# Side-chain substitutions in a minibinder against a clostridial hydrocarbon binding protein

The surface that the binder covers is built mainly from helices, with aromatic and aliphatic side chains lying among a few charged ones. It belongs to a V4R domain-containing hydrocarbon binding protein from Clostridia. The binder has 64 residues and three helices, of which the second supplies most of the interface. All structures and binding effects described here, however plausible, are predictions and have not been measured.

Target sequence: MSNTNSIKLQRNWKNMILISHGFFHCWRQTVEETIGQQEAKKLVQRFWELVGQGTAEAYLKKNRDPDSVEDVVQAFARASEVMGETVRVEKDGEAVLLVHDACPWIDSYRDYGSPGQCQLGCDRWFGAAVEGISPRLRVETTACQAAGDQTCARRFTFIS

Starting binder sequence: NRLERLLQKLMRLFREFLRRLKSGNLSEEELLEIGARFMRDIFRFIFENGDDDDEDEFARLLKR

The two are predicted to dock like this:
Amino acid sequence: MSNTNSIKLQRNWKNMILISHGFFHCWRQTVEETIGQQEAKKLVQRFWELVGQGTAEAYLKKNRDPDSVEDVVQAFARASEVMGETVRVEKDGEAVLLVHDACPWIDSYRDYGSPGQCQLGCDRWFGAAVEGISPRLRVETTACQAAGDQTCARRFTFIS
Amino acid sequence: NRLERLLQKLMRLFREFLRRLKSGNLSEEELLEIGARFMRDIFRFIFENGDDDDEDEFARLLKR
């Protein structure tokens, strides 16, 4: 019983991930075909900004007046894991690092004919989400697999 | 069950999205709203249900 339910849950979750990537790339390819690749990059950035703004709204429904950068990063880490990424959370003094050891966006961008282009949207999602959660919160990308690094990494800080 | 309902909603949105894109003549704002809504609903589901029992069970399964 529980093993059968676990198998169905894993399959449904994998399907959700696959559908989300297929949807995005179908949208992206259609936009590129309609308005050209350069203008489409601007729409991809705006797409992920809108998603990030919605993410921040959802976070704040349960976490009013956030004051812990680690709590925010742990929520991002959980969301990343749910979406099929392999991530680690590490402290660096007062900062917190979110390190992405494996990310299916690298694979799907390659599989859908636009290899190496995932950072543009990903940075906008993190930036918009962080900005929406707190005006004191900052995020900086410090490594990117699409640029040739072994991981993607983002450094989160609170400013006084 | 909640994940199944989300998947059913996402498939309806995907089919509607494809139909509207094929119709052509969508403004930039309409393209963004149609596209971004799909992904936004996924992330809202994840963040709004972060301490739900279903989400906890899923997190445990991913750690295997």
């Amino acid at each position: 019983m529980s093993n059968t339910n676990s198998i169905k849950l894993q399959r449904n979750w994998k399907n959700m991930i696959l559908i989300s990537h297929g949807f995005f790339h179908c949208w992206r390819q259609t936009v590129e075909e309609t308005i050209g690749q350069q203008e489409a990059k601007k729409l991809v950035q705006r797409f992920w900004e809108l998603v990030g703004q919605g993410t921040a709204e959802a976070y704040l429904k349960k976490n009013r007046d956030p004051d812990s950068v680690e709590d925010v990063v742990q929520a991002f880490a959980r969301a990343s894991e749910v979406m099929g990424e392999t991530v680690r959370v590490e402290k660096d003094g007062e900062a917190v690092l979110l390190v992405h050891d494996a990310c299916p966006w690298i694979d799907s961008y390659r599989d859908y004919g636009s290899p190496g282009q995932c950072q543009l949207g990903c940075d906008r999602w993190f930036g918009a989400a962080v900005e929406g959660i707190s005006p004191r919160l900052r995020v900086e990308t410090t490594a990117c697999q699409a640029a040739g690094d072994q991981t993607c990494a983002r450094r989160f800080t609170f400013i006084s | 069950n909640r994940l199944e309902r989300l998947l059913q909603k996402l498939m309806r949105l995907f089919r509607e999205f494809l139909r509207r894109l094929k119709s052509g003549n969508l403004s930039e704002e309409e393209l963004l709203e149609i596209g971004a809504r799909f992904m936004r609903d996924i992330f809202r589901f994840i963040f709004e249900n972060g301490d739900d029992d279903d989400e906890d069970e899923f997190a445990r399964l991913l750690k295997r």

Each trial makes substitutions in the binder and is compared with the current lead, initially the starting design.

## Trial 1. Positions 14 and 38

With histidine in place of Phe14 and leucine in place of Phe38, predicted affinity is lower. Both new side chains still meet the target's Phe23, but position 14, in the first helix, loses target Cys26, and position 38, in the second, loses target Ile19. Thinner nonpolar coverage around Phe23 may be responsible, though neither substitution is isolated.

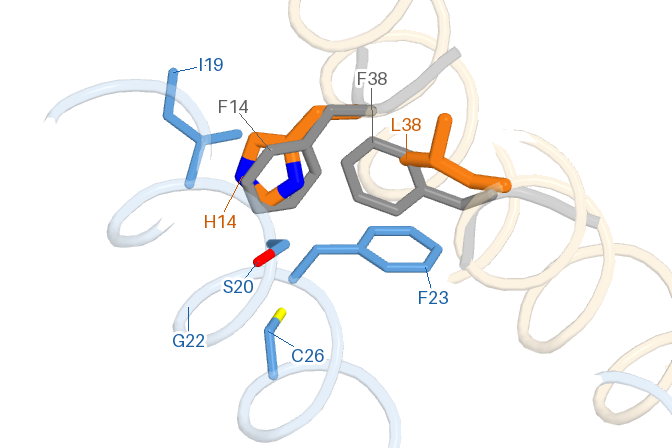
Histidine in place of Phe14 and leucine in place of Phe38 near target Ile19, Phe23 and Cys26, with old side chains gray, new ones orange and target residues blue. Each close-up shows one of several predicted models, with close polar atoms joined by dashes; the description keeps to bonds found in a majority of the models.

## Trial 2. Positions 47 and 55

Tyrosine in place of Phe47 and tryptophan in place of Glu55 give a design expected to be a much weaker binder. It cannot be placed reliably on the target. In the current lead, Phe47 of the second helix occupies a pocket formed by target Thr55, Ala58, Tyr59, Ala75, Phe76 and Ala79, while Glu55 lies in a loop without lasting contact. Either a buried hydroxyl or an exposed tryptophan could be costly.

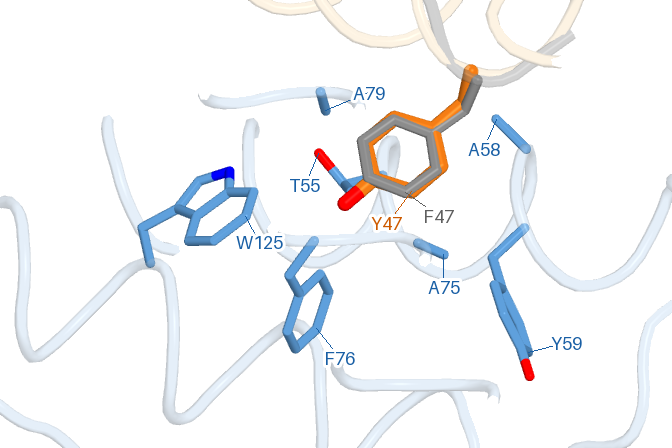
Tyrosine in place of Phe47, with target Tyr59, Phe76 and Trp125.

## Trial 3. Positions 38 and 44

Tyrosine in place of Phe38, together with glutamine in place of Arg44, lowers predicted affinity. Tyr38 keeps target Phe23 but loses Ile19. Further along the second helix, Gln44 still lies against target Gly54 and Ala58 and hydrogen bonds to the Gly54 backbone. Being neutral, it cannot preserve arginine's salt bridge with target Glu57, a plausible source of the decline.

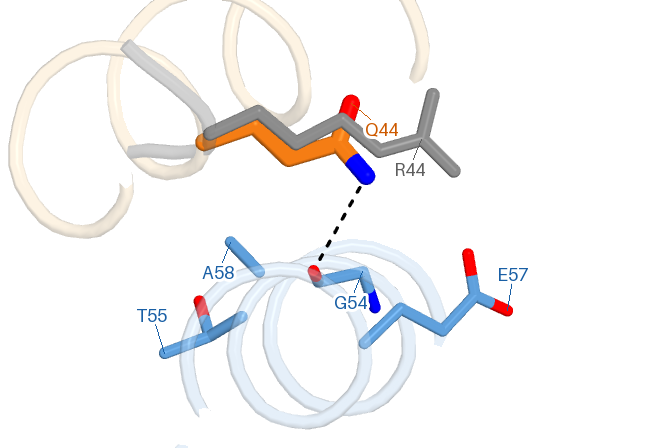
Glutamine in place of Arg44, with target Gly54, Glu57 and Ala58.

## Trial 4. Positions 31 and 47

For alanine in place of Leu31 and tryptophan in place of Phe47, predicted affinity is far lower. The modelled arrangement is too uncertain to assign contacts. Leu31, early in the second helix, ordinarily rests on target Val31 and forms a backbone hydrogen bond to Trp27. Alanine may leave a gap there, while tryptophan may overfill the pocket at position 47.

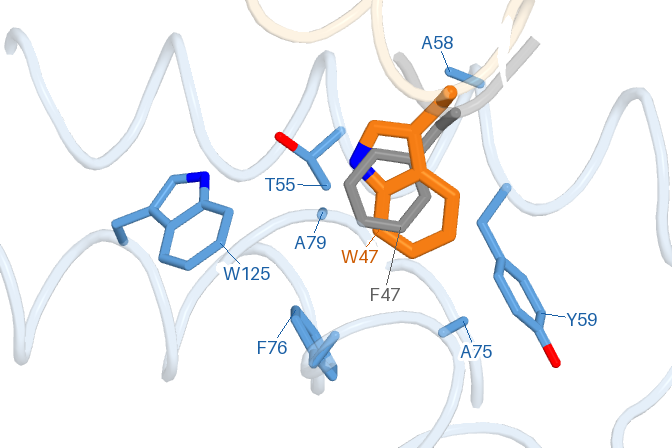
Tryptophan in place of Phe47, with target Tyr59, Phe76 and Ala79.

## Trial 5. Positions 48 and 51

Placing phenylalanine in place of Glu48 and asparagine in place of Asp51 yields what is expected to be a weaker binder. Its position on the target is uncertain. Glu48, late in the second helix, pairs with target Lys61 and makes a backbone hydrogen bond to Lys62; the loop residue Asp51 has no regular partner. Removing two negative charges near these lysines may be unfavorable.

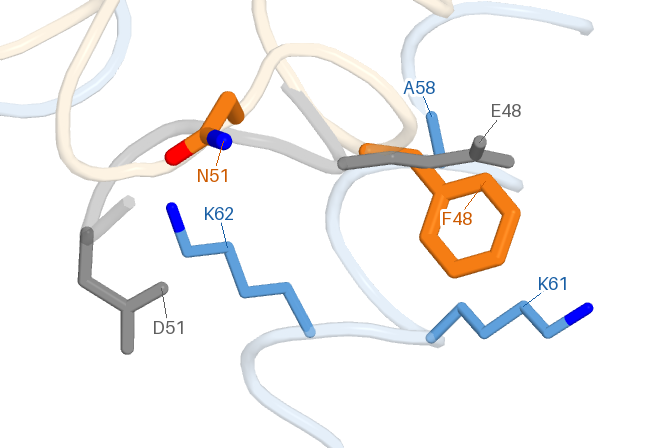
Phenylalanine in place of Glu48 and asparagine in place of Asp51, with target Ala58, Lys61 and Lys62.

## Trial 6. Positions 35 and 42

With leucine in place of Gly35 and valine in place of Ile42, predicted affinity falls steeply. No dependable complex emerges. Gly35 of the second helix just grazes target Phe23, Trp27 and Phe47, so leucine may lack room beneath these rings. Valine could also shorten the reach to target Met16, Ser20 and Met83, which Ile42 contacts.

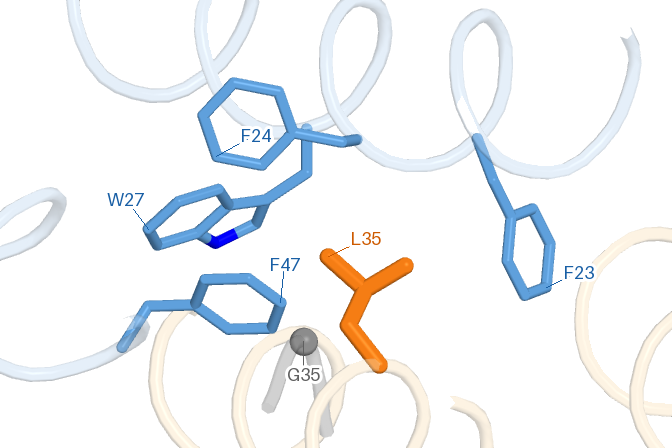
Leucine in place of Gly35, with target Phe23, Trp27 and Phe47.

## Trial 7. Positions 3 and 38

Phenylalanine in place of Leu3 and tyrosine in place of Phe38 produce a design expected to be a stronger binder. Near the start of the first helix, Phe3 retains target Asn12 and Trp13 and extends to Leu9. Tyr38 keeps target Phe23 and now meets Ser20, hydrogen bonding to its backbone. Elsewhere, binder Leu10 gains target Met16 and binder Met39 gains Trp105, while binder Met11 and Ile42 lose Ile19 and Ser20, respectively.

Broader packing and the new hydrogen bond could each help. Tyr38 also appears in trial 3, which casts suspicion on Gln44 there. Both substitutions are carried forward in the current lead.

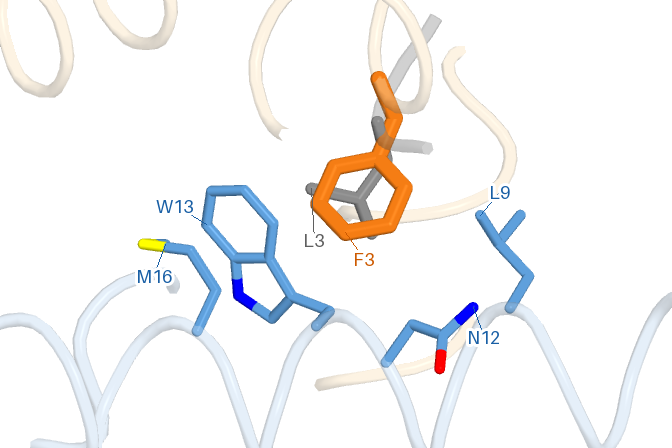
Phenylalanine in place of Leu3, with target Leu9, Asn12 and Trp13.

## Trial 8. Positions 18 and 31

When the binder has phenylalanine in place of Leu18 and methionine in place of Leu31, predicted affinity is lower. Phe18, in the first helix, newly reaches target Cys26, and Met31 adds target Thr34 to leucine's contacts. At the same time, binder Leu61 in the third helix loses target Ser6, Leu9 and Gln10. The local gains may come at the price of a shifted fit.

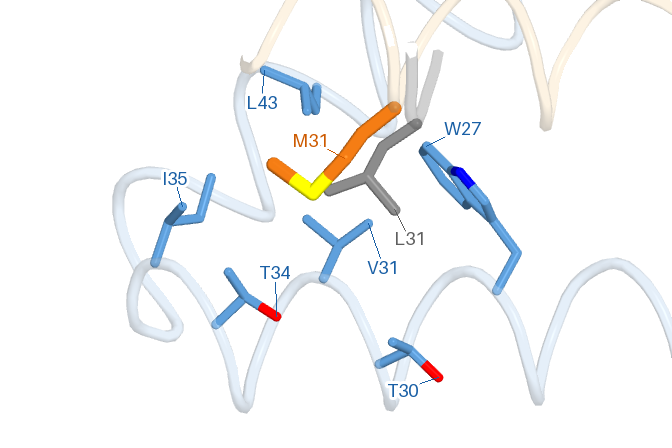
Methionine in place of Leu31, with target Trp27, Val31 and Thr34.

## Trial 9. Positions 32 and 58

A design with glutamate in place of Leu32 and tyrosine in place of Phe58 is expected to be a far weaker binder. Leu32 of the second helix nestles among target Leu43, Arg46, Phe47 and Leu50. Glutamate forms a salt bridge with Arg46 but gives up Leu43 and Phe47. In the third helix, Tyr58 keeps target Leu9 and loses Trp13. The ion pair, and another between binder Asp56 and target Arg78, apparently fail to repay the lost nonpolar packing.

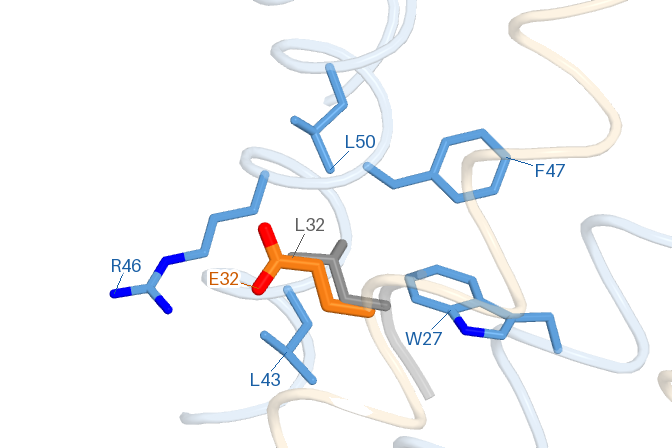
Glutamate in place of Leu32, with target Leu43, Arg46, Phe47 and Leu50.

## Trial 10. Positions 36 and 48

Arginine in place of Ala36, combined with aspartate in place of Glu48, makes predicted affinity much lower. The binder's placement is unresolved. Ala36, midway along the second helix, faces target Phe47 and Leu50, an unlikely setting for a long, charged side chain. Aspartate preserves the charge at position 48 but may be too short to pair with target Lys61.

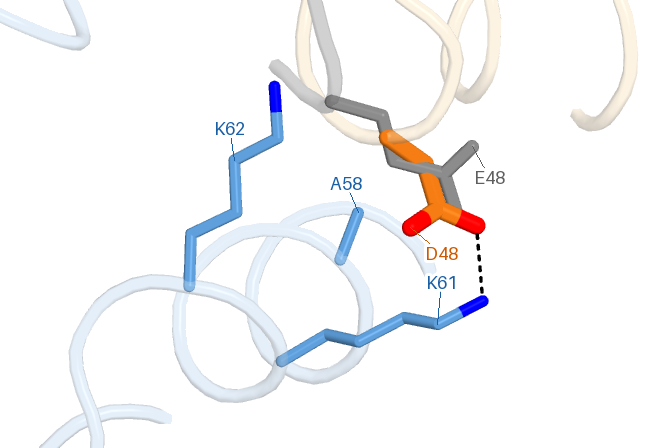
Aspartate in place of Glu48, with target Ala58, Lys61 and Lys62.

## Trial 11. Positions 46 and 47

With valine in place of Ile46 and tyrosine in place of Phe47, the design is expected to be a weaker binder. The shorter Val46 keeps target Ala79 and Val82 but no longer reaches Trp13 or Met83. Tyr47 stays in the pocket, though without phenylalanine's contact with target Trp125 or the backbone hydrogen bond to target Arg64. Tyrosine can therefore be accommodated, perhaps less snugly, and may not account for the whole loss in trial 2.

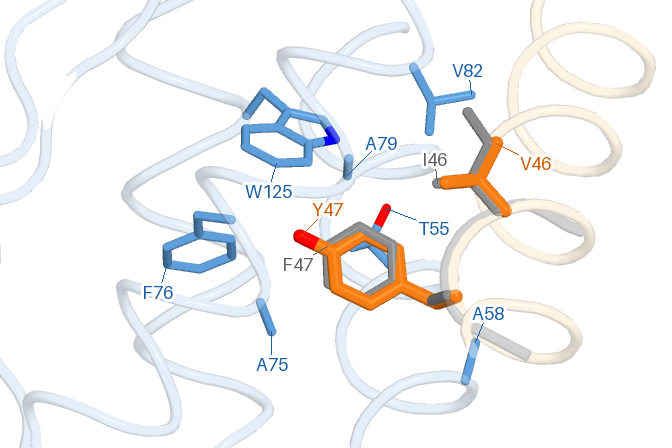
Valine in place of Ile46 and tyrosine in place of Phe47, with target Phe76, Ala79, Val82 and Trp125.

## Trial 12. Positions 3 and 32

Given glutamine in place of Phe3 and glutamate in place of Leu32, predicted affinity drops sharply. There is no trustworthy model of the interface. Both substitutions put polar groups where nonpolar ones had been, beside target Leu9 and Trp13 at one end and target Phe47 and Leu50 at the other. Glu32 has now accompanied a large decline with different partners, suggesting that the site prefers a hydrophobic residue.

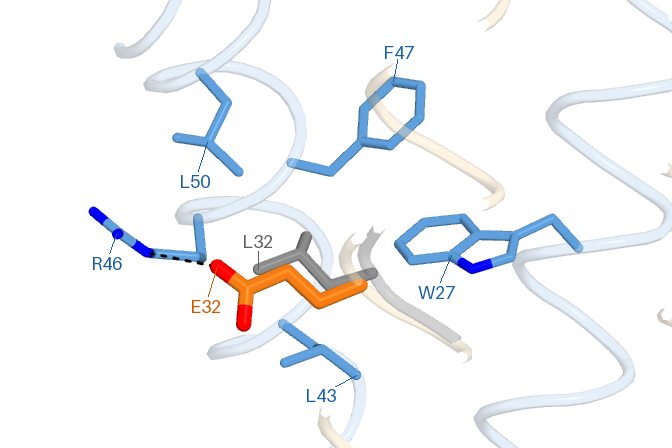
Glutamate in place of Leu32, with target Trp27, Arg46, Phe47 and Leu50.

## Trial 13. Positions 40 and 63

Phenylalanine in place of Arg40 and arginine in place of Lys63 are expected to make a much weaker binder. The docking geometry is doubtful. Arg40 of the second helix lies against target Val51 and Gly54, where a rigid ring may fit less readily than a flexible chain. Lys63, in the third helix, only brushes target Glu81 and its replacement keeps the charge, making position 40 the likelier cause.

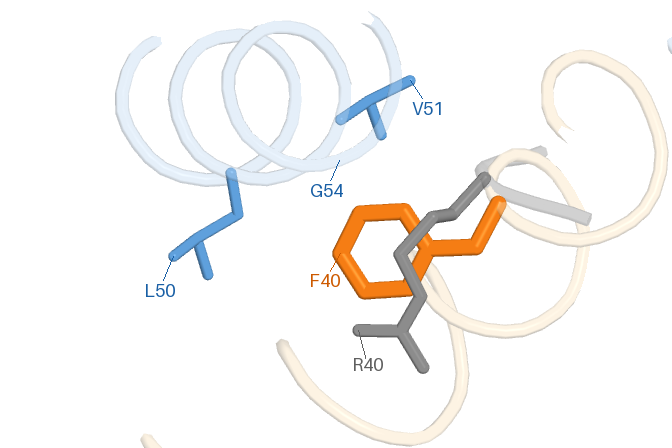
Phenylalanine in place of Arg40, with target Leu50, Val51 and Gly54.

## Trial 14. Positions 6 and 61

For lysine in place of Leu6 and isoleucine in place of Leu61, predicted affinity is lower. Position 6, in the first helix, loses its faint contact with target Trp13. Ile61 lies against target Ser6, Leu9 and Gln10 but lacks the backbone hydrogen bond to Gln10. Binder Met39, Arg44 and Phe45 also lose target Trp105, Glu57 and Trp13, respectively, hinting at a wider loosening of the interface.

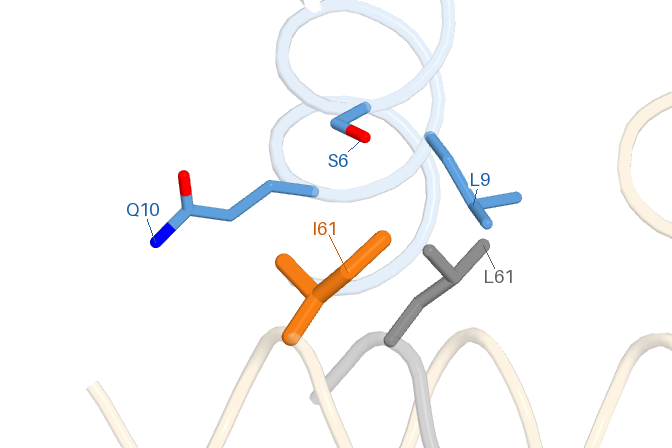
Isoleucine in place of Leu61, with target Ser6, Leu9 and Gln10.

## Trial 15. Positions 44 and 58

With asparagine in place of Arg44 and tyrosine in place of Phe58, predicted affinity is far lower. The complex is not modelled with any certainty. Asparagine cannot form a salt bridge with target Glu57, and tyrosine adds a hydroxyl to a ring that sits against target Leu9 and Trp13. Earlier trials raise doubts about both positions, so the cause cannot be assigned.

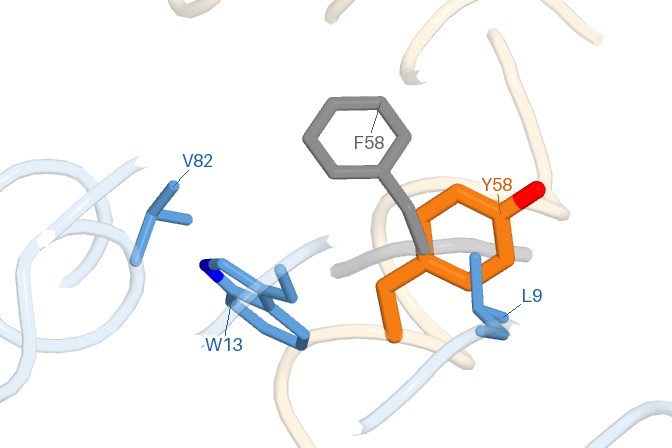
Tyrosine in place of Phe58, with target Leu9, Trp13 and Val82.

## Trial 16. Positions 28 and 53

Alanine in place of Glu28, along with glutamate in place of Asp53, gives higher predicted affinity. The contacts offer little explanation. Position 28, at the start of the second helix, touches target Ile35 before and after, the loop position 53 has no persistent partner, and binder Leu61 loses target Ser6. Alanine may suit the nonpolar neighbor or steady the helix. Both substitutions join the current lead.

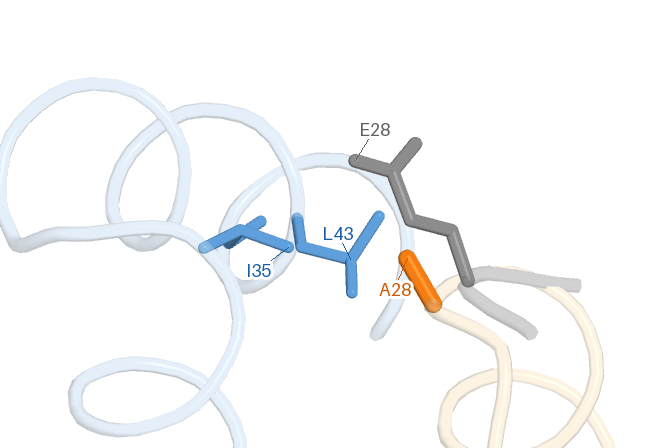
Alanine in place of Glu28, with target Ile35 and Leu43.

## Trial 17. Positions 34 and 44

Glutamine in place of Ile34 and glutamine in place of Arg44 leave a design expected to be a much weaker binder. Position 34, in the second helix, loses its marginal contact with target Phe23. Gln44 again trades the salt bridge with target Glu57 for a hydrogen bond to the Gly54 backbone, and binder Ile46 loses target Trp13. The missing ion pair probably contributes, although Ile34 might also support the binder's own fold.

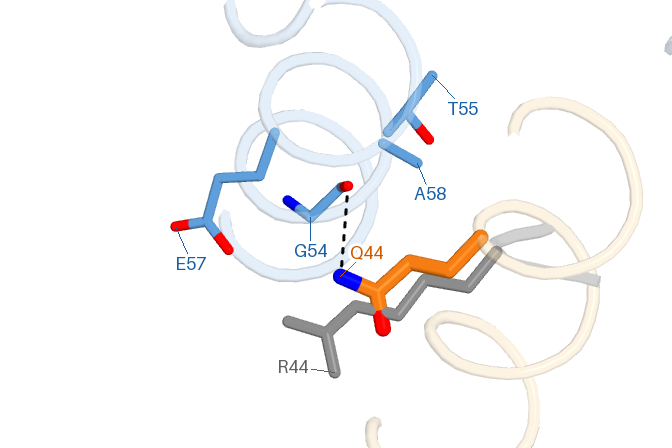
Glutamine in place of Arg44, with target Gly54, Thr55, Glu57 and Ala58.

## Trial 18. Positions 14 and 61

With serine in place of Phe14 and alanine in place of Leu61, predicted affinity is essentially unchanged. Ser14 scarcely reaches target Phe23. Ala61 keeps target Leu9 and forms a backbone hydrogen bond to Gln10, but loses the packing against Gln10 and Trp13. Neither large side chain seems essential, which points toward Leu38 in trial 1 and Lys6 in trial 14 without establishing either as the cause. The current lead is retained.

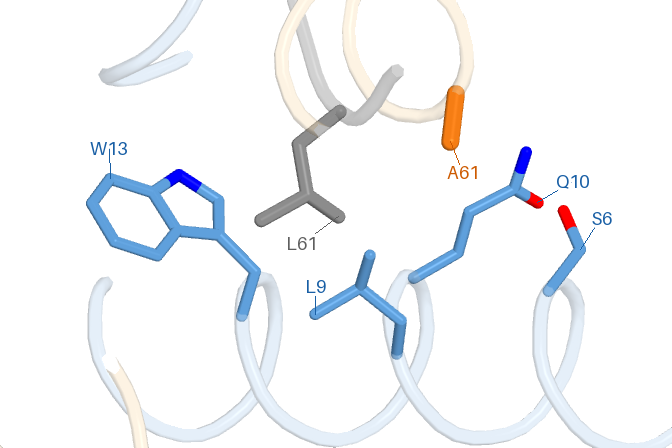
Alanine in place of Leu61, with target Leu9, Gln10 and Trp13.

## The final design and the preferences of the target

The best design is that of trial 16, which carries Phe3, Ala28, Tyr38 and Glu53. It is expected to be a much stronger binder than the starting design, and its interface is modelled with confidence, although the Tyr38 hydrogen bond seen in trial 7 is no longer evident.

Final binder sequence: NRFERLLQKLMRLFREFLRRLKSGNLSAEELLEIGARYMRDIFRFIFENGDDEDEDEFARLLKR

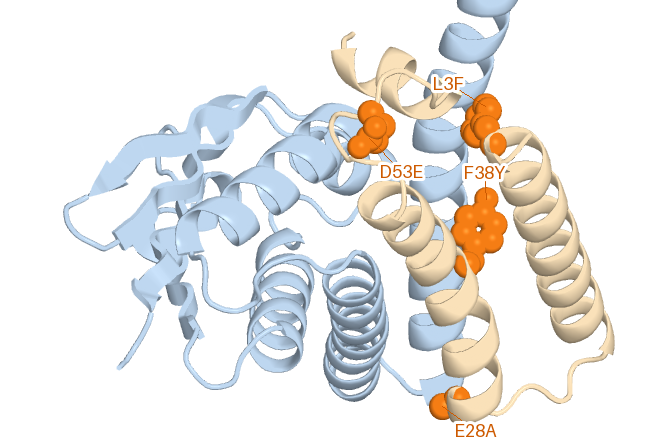
The whole final complex, with the target pale blue, the binder pale orange and side chains that differ from the start as orange spheres.

The predictions favor a closely fitted, nonpolar face on the binder's second helix. This comprises leucine at 31 and 32, small residues at 35 and 36, isoleucine at 42 and 46, and phenylalanine at 47 in the pocket beside target Tyr59 and Phe76. Binder Met39 and Phe43, never varied, lie centrally against target Trp48 and Val51. Aromatic residues are favored at 38, beside target Phe23, and at 3 and 58, beside target Trp13. Along the edge, the preference is for alanine at 28, arginine at 40, and binder Arg44 and Glu48 paired with target Glu57 and Lys61. Positions 14 and 61 appear to tolerate small side chains.

Because substitutions are made in pairs, each individual preference remains an inference. Taken together, the predictions argue against charge at 32, bulk at 35 or 36, a larger or more polar ring at 47, a hydroxyl at 58, and the loss of the salt bridges at 44 and 48.